Replacing side chains in a minibinder against MarR

The target was the regulatory protein MarR from Chloroflexus.

Target sequence: MYHELDPPYTAEQVAKLFNLVHSELMGQSMETLLQFLQRSNLSMPRLVSLMYIQRQRATTISSLSEHLNLTLGTTSQMIEQLVQDGLVERSEAPHDRRQKLVSLTATGEAIVAEARQIRLHEASRHLSRLPPALLAQLGQALHAACREWNLVTTT

Starting binder sequence: SDDSEEIKERNKRLYDMYFKQAVDLLKRADELLAKDGDDPETQKIVAEIRKEIKDNMMAMLEIPQ

Folding the sequences together gives this model.
């Protein structure tokens, strides 16, 4: 049973509503990632590493170590394996050759893209159960917010 | 040297344990939904199973592999 909220909505009310909808959609996405791990023979830390590197476009082992809450040595060893698997490559920072960066290869990009598509497909299935007019209104509102915040949209 | 290999083997066993638990929970959730997915009590049970799947996957994230 939901508590009814009256328009016009405050930012706090919208945030609460967004959290409810987001939680509903995300409740299925962990299952999707688990199925992907079964097919891909990637470990969870390796998949999360690839996703982080993709979001950063390039990053340091130190930054990745903090994100994963793993030691630098453990993180470096995992990155070495990802390089050997052809998913990640090392480079030097454009402004400082001493700063070593890691970034995805085309193959690593493809893996992250596949994981993202699987999650979007599951969310899309859930959203498709909404009445079409409501889905259109939701899409218009989300698109407007993306434009306001200069977020990149893909179709 | 043997300590390093022992730690790697322990980590693999723990990771595989959490992974297997998550997979088994997923199968249970799928079976419940297939049998009686529209039932509100079944949906509550499945929601709790999904929380356990998430907990197992978060534990997997913390194990170096």
């Amino acid at each position: 049973m939901y508590h009814e909220l009256d328009p016009p909505y405050t930012a706090e009310q919208v945030a609460k509503l967004f959290n409810l909808v987001h939680s509903e959609l995300m409740g299925q996405s962990m299952e999707t990632l688990l199925q992907f791990l079964q097919r891909s023979n990637l470990s969870m830390p390796r998949l999360v590493s690839l996703m982080y590197i993709q979001r950063q476009r390039a990053t340091t082992i130190s930054s990745l170590s903090e994100h994963l809450n793993l030691t630098l040595g453990t993180t470096s060893q995992m990155i070495e394996q990802l390089v050997q698997d052809g998913l990640v490559e090392r480079s030097e920072a454009p402004h400082d050759r001493r700063q070593k960066l890691v970034s995805l290869t085309a193959t690593g990009e493809a893996i992250v893209a596949e994981a993202r598509q699987i999650r979007l497909h599951e969310a899309s299935r859930h959203l498709s159960r909404l009445p079409p007019a409501l889905l259109a209104q939701l899409g218009q509102a989300l698109h407007a917010a993306c434009r306001e915040w200069n977020l990149v949209t893909t179709t | 040297s043997d300590d390093s290999e022992e730690i790697k083997e322990r980590n693999k066993r723990l990771y595989d344990m959490y992974f297997k638990q998550a997979v088994d929970l997923l199968k249970r959730a799928d079976e419940l939904l297939a049998k009686d997915g529209d039932d509100p009590e079944t949906q509550k049970i499945v929601a709790e199973i999904r929380k356990e799947i998430k907990d197992n996957m978060m534990a997997m994230l913390e194990i170096p592999q």

Every structure and effect described here was computed by a predictive model, not measured.

The first variant changed binder phenylalanine 19 to tyrosine, in helix 1, and ranked far higher than the starting design. The ring, now bearing a hydroxyl, stayed against target Leu34 and Leu37 but left Gln38. The binder also shifted: its Tyr15 left target Ser43 and Met44, while its Lys8 reached target Asn69, Leu70 and Thr71. The gain may owe more to this repositioning than to any contact of the hydroxyl. This variant became the template for further replacements.

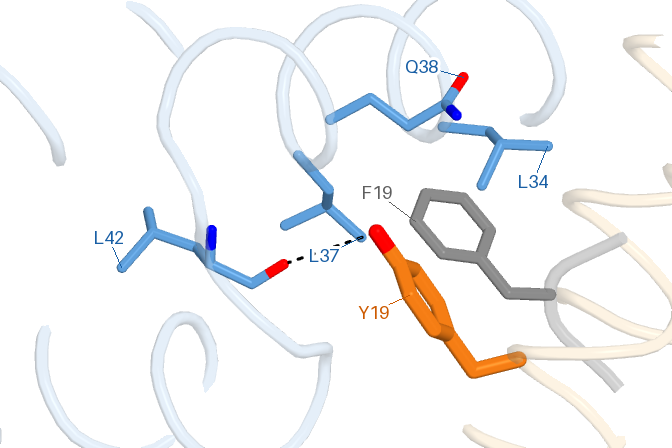
Phenylalanine 19 (gray) to tyrosine (orange), with target Leu34, Leu37, Gln38 and Leu42 in blue. Each close-up shows one of several predicted models, with close polar atoms joined by dashes; some don't hold up in repeat predictions, and the text doesn't count them.

Changing methionine 57 to isoleucine, in binder helix 2, was predicted to destabilize the complex severely. Methionine had nestled among target Met30, Leu33, Leu34 and Met44, and the variant could not be placed reliably. A shorter, branched side chain probably fitted this hydrophobic patch poorly.

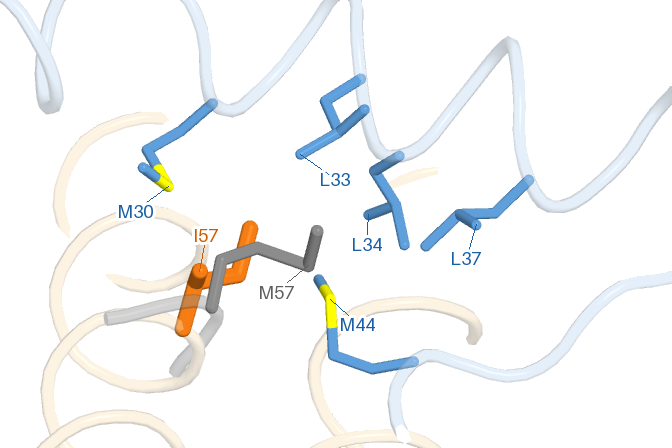
Methionine 57 to isoleucine, with target Met30, Leu33, Leu34, Leu37 and Met44.

In helix 1, the replacement of lysine 8 to arginine ranked far below the template. Lysine had formed a salt bridge with target Glu66 and lain along the loop from Asn69 to Thr71, whereas arginine kept only Asn69. Binder Asn11 and Lys12 also lost contacts. Since the charge was unchanged, the broader tip of arginine may have been the problem.

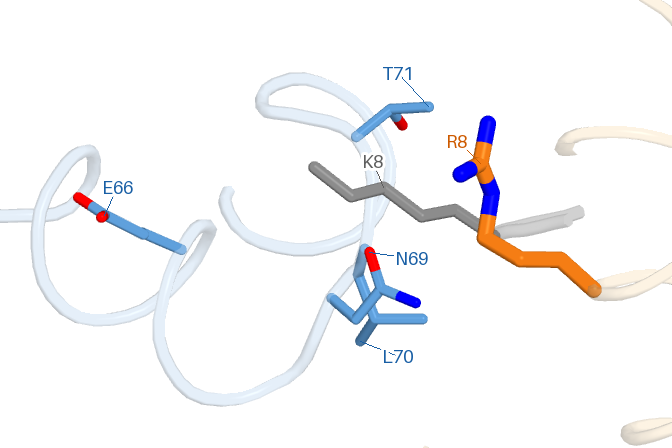
Lysine 8 to arginine, with target Glu66, Asn69, Leu70 and Thr71.

A helical turn away, asparagine 11 to aspartate was predicted to impair binding greatly. Asparagine had made a hydrogen bond to the backbone of target Asn69, and the variant had no dependable modelled position. Aspartate has a similar shape but is charged and cannot donate a side-chain hydrogen bond, which could explain the loss.

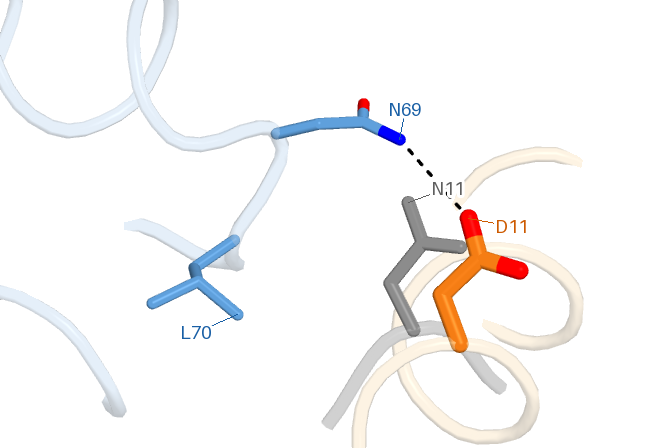
Asparagine 11 to aspartate, beside target Asn69 and Leu70.

The next variant, lysine 54 to leucine in helix 2, ranked much lower. Lysine had rested against target Gly27 and Met30; with leucine, the arrangement of the complex became uncertain. The site may suit a slender chain with a water-friendly tip, although the contacts did not establish this.

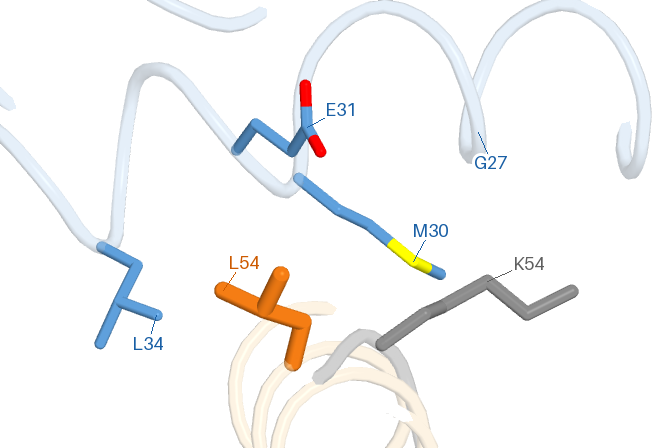
Lysine 54 to leucine, with target Gly27, Met30, Glu31 and Leu34.

Changing tyrosine 15 to alanine, in helix 1, was predicted to be highly damaging. The ring had leaned on target Pro45 and Leu70, while alanine made no lasting contact. Binder Lys8 and Asn11 also lost contacts with the target loop, suggesting that the ring held this region in place. New contacts from binder Tyr19 and Met58 did not compensate.

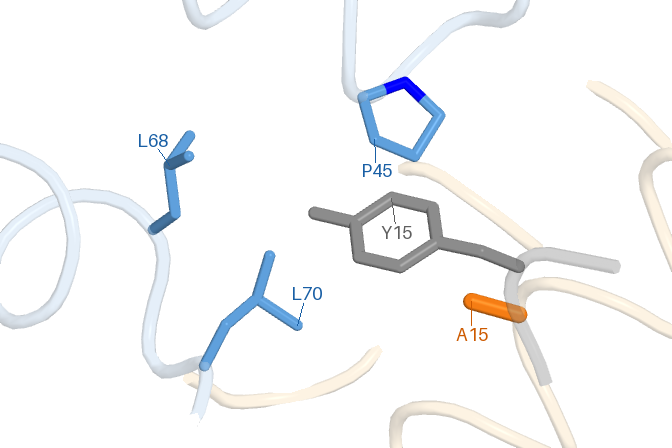
Tyrosine 15 to alanine, with target Pro45, Leu68 and Leu70.

Back in helix 2, methionine 57 to glutamine ranked far worse than the template. No trustworthy placement emerged. Glutamine is about as long and flexible as methionine, but its polar amide was probably unsuited to target Met30, Leu33, Leu34 and Met44. Taken with the isoleucine result, this suggested that both shape and hydrophobicity mattered here.

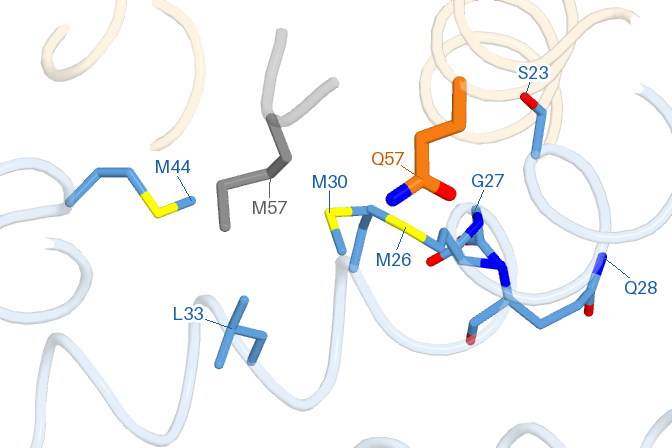
Methionine 57 to glutamine, superimposed on the template's pose, with target residues including Met26, Met30, Leu33 and Met44.

The replacement of isoleucine 53 to leucine, also in helix 2, left the ranking about level. Isoleucine had only grazed target Glu31 and Leu34, and leucine met both more fully. However, binder Asp30 came close to target Glu31, and repulsion between these acids may have cancelled the benefit. The template kept isoleucine.

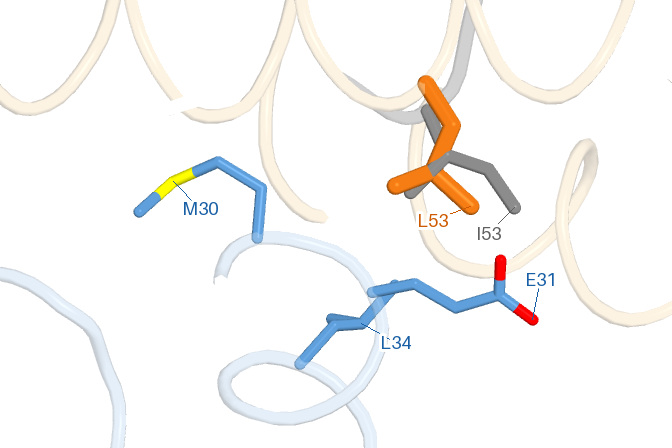
Isoleucine 53 to leucine, with target Met30, Glu31 and Leu34.

Changing alanine 29 to lysine, in helix 1, was predicted to improve binding. Alanine had made no consistent contact, but lysine reached target Glu31 and formed a salt bridge with it. Binder Ile53 also settled against that glutamate. Pairing opposite charges was the likely source of the gain, and this variant became the template.

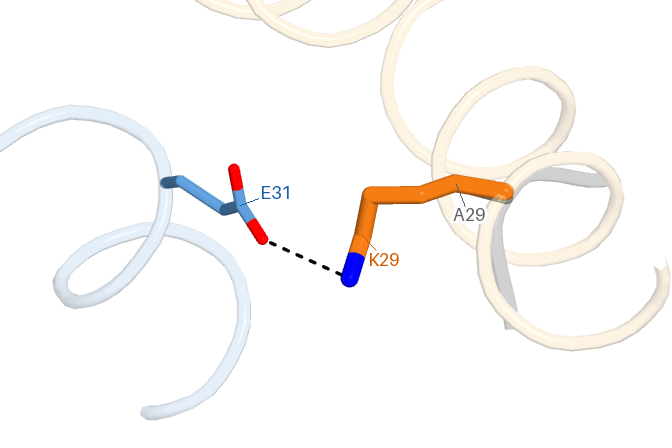
Alanine 29 to lysine, beside target Glu31.

At the end of helix 2, proline 64 to alanine was predicted to stabilize the complex. Proline had pressed against target Leu68, whereas alanine only brushed Val48, His67 and Leu68. Binder Tyr15 gained a hydrogen bond to the backbone of target Leu68, although binder Ile53 and Lys54 lost some packing. Removing the rigid proline ring may have let this end of the interface settle more comfortably. The replacement was carried forward.

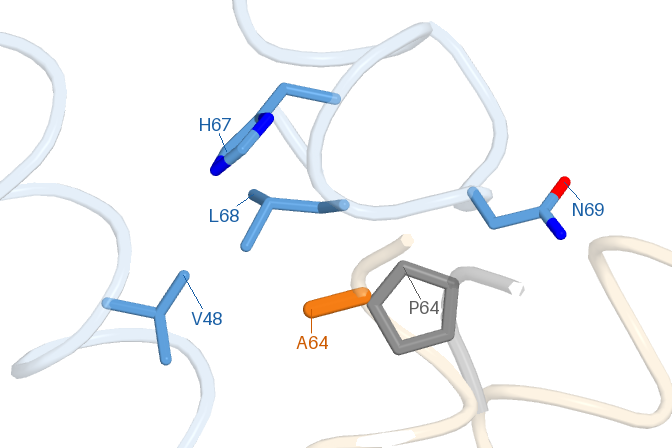
Proline 64 to alanine, with target Val48, His67, Leu68 and Asn69.

Glutamate 9 to threonine, in helix 1, ranked about the same as the new template. Either side chain only skimmed target Thr71, so the position seemed peripheral. A backbone hydrogen bond appeared between binder Gln65 and target His67 without evident benefit, and the replacement was not kept.

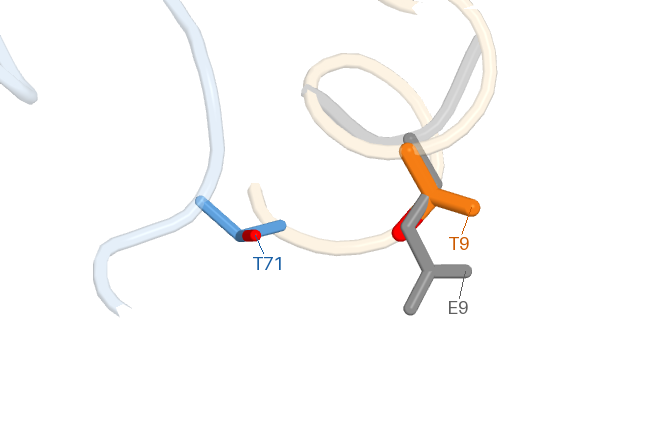
Glutamate 9 to threonine, beside target Thr71.

Late in helix 2, isoleucine 63 to threonine was predicted to impair binding. Isoleucine had made only glancing contact with target Leu68 and Asn69, while the threonine's backbone formed a hydrogen bond to Asn69. These contacts did not explain the decline, but they showed that an added hydrogen bond need not raise a design's rank.

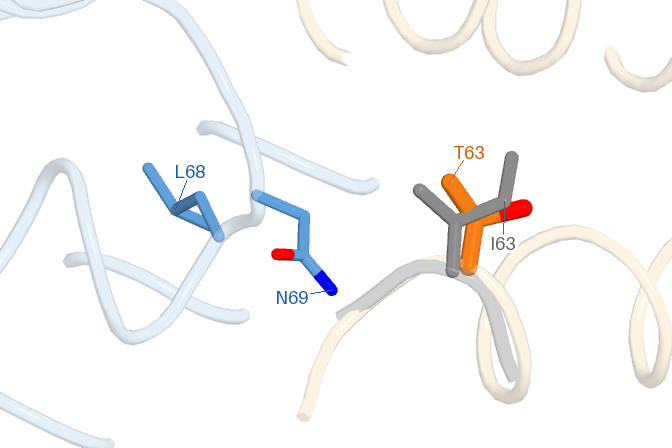
Isoleucine 63 to threonine, with target Leu68 and Asn69.

In the same helix, methionine 58 to phenylalanine was predicted to be tolerated, with no clear change in rank. The ring kept the methionine's contacts with target Met26 and Met30 and added Gly27. This surface appeared to accept either large hydrophobic side chain, and methionine stayed in the template.

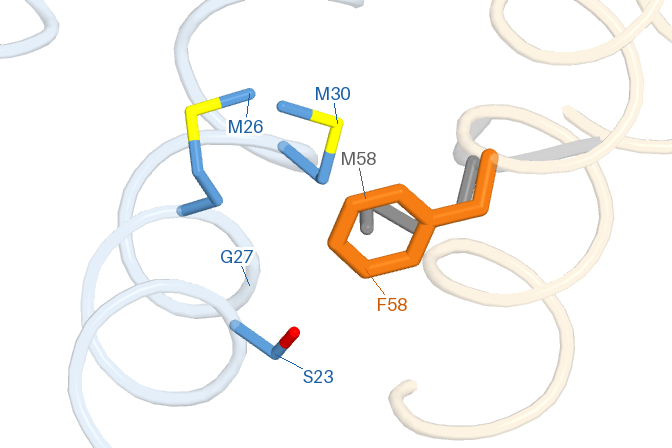
Methionine 58 to phenylalanine, with target Ser23, Met26, Gly27 and Met30.

The variant taking tyrosine 15 to arginine was predicted to destabilize the complex greatly. Tyrosine had covered target Pro45 and Leu70 and hydrogen-bonded to the Leu68 backbone, but arginine hardly engaged target Leu68 through Leu70. Binder Asn11 lost its hydrogen bond as well. A long, charged side chain was apparently no substitute for the aromatic ring on this nonpolar surface.

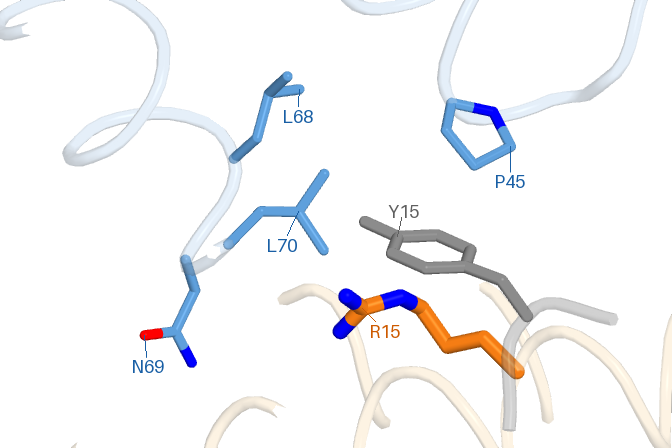
Tyrosine 15 to arginine, with target Pro45, Leu68, Asn69 and Leu70.

At the same position, tyrosine 15 to valine ranked far lower. Valine still touched target Pro45 but lost Leu70 and the bond to Leu68. The hydrogen bond from binder Asn11 vanished again, and binder Met57 parted from target Met44. Hydrophobic character alone seemed insufficient without the reach of tyrosine.

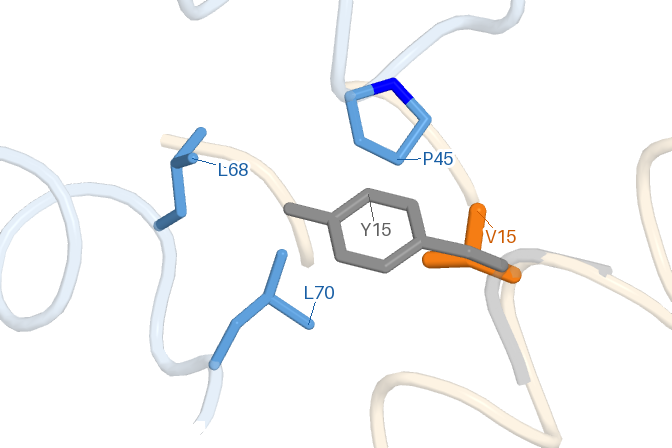
Tyrosine 15 to valine, with target Pro45, Leu68 and Leu70.

Changing valine 23 to leucine, in helix 1, was predicted to leave binding essentially unchanged. Leucine kept the contact with target Gln38 and extended to Leu34, while binder Tyr19 gained a hydrogen bond to the backbone of target Leu42. Other binder residues already covered target Leu34, so more packing there may have added little. Valine was retained.

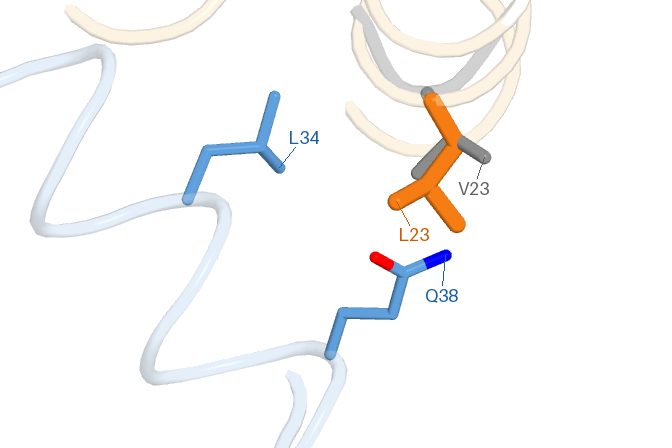
Valine 23 to leucine, with target Leu34 and Gln38.

The best design combined phenylalanine 19 to tyrosine, alanine 29 to lysine and proline 64 to alanine, and it ranked far above the starting design.

Final binder sequence: SDDSEEIKERNKRLYDMYYKQAVDLLKRKDELLAKDGDDPETQKIVAEIRKEIKDNMMAMLEIAQ

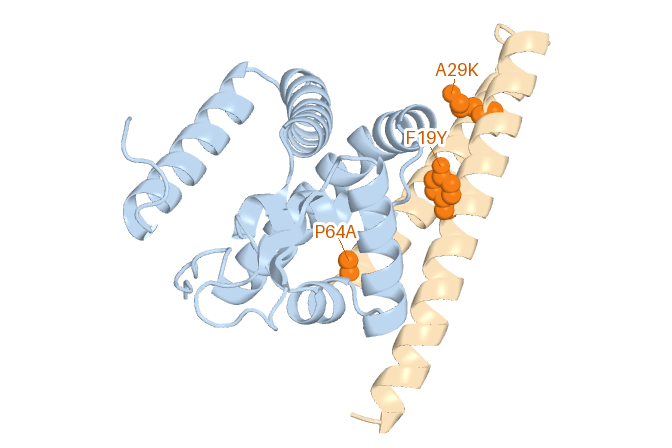
The final complex, with the target in pale blue, the binder in pale orange and the replaced side chains as orange spheres.

Overall, the predictions favored a binder that covered the target's hydrophobic surface with closely fitting side chains. At binder position 57, that meant a flexible, nonpolar methionine against target Met30, Leu33, Leu34 and Met44, flanked by binder Met58, Met60 and Leu61. Tyrosine was preferred at position 19, against target Leu34 and Leu37, and at position 15, where it spanned target Pro45 and Leu70 and bonded to the Leu68 backbone. Around this core, the predictions favored binder Lys8 and Asn11 along the target's Asn69 loop, binder Lys54 beside target Gly27, a positive charge at position 29 facing target Glu31, and alanine over proline at position 64.

They argued against small or charged replacements at binder position 15, isoleucine or glutamine at 57, leucine at 54 and threonine at 63. Even the seemingly conservative arginine at 8 and aspartate at 11 were predicted to be very damaging, while extra hydrophobic contact at 23, 53 or 58 brought no clear predicted advantage.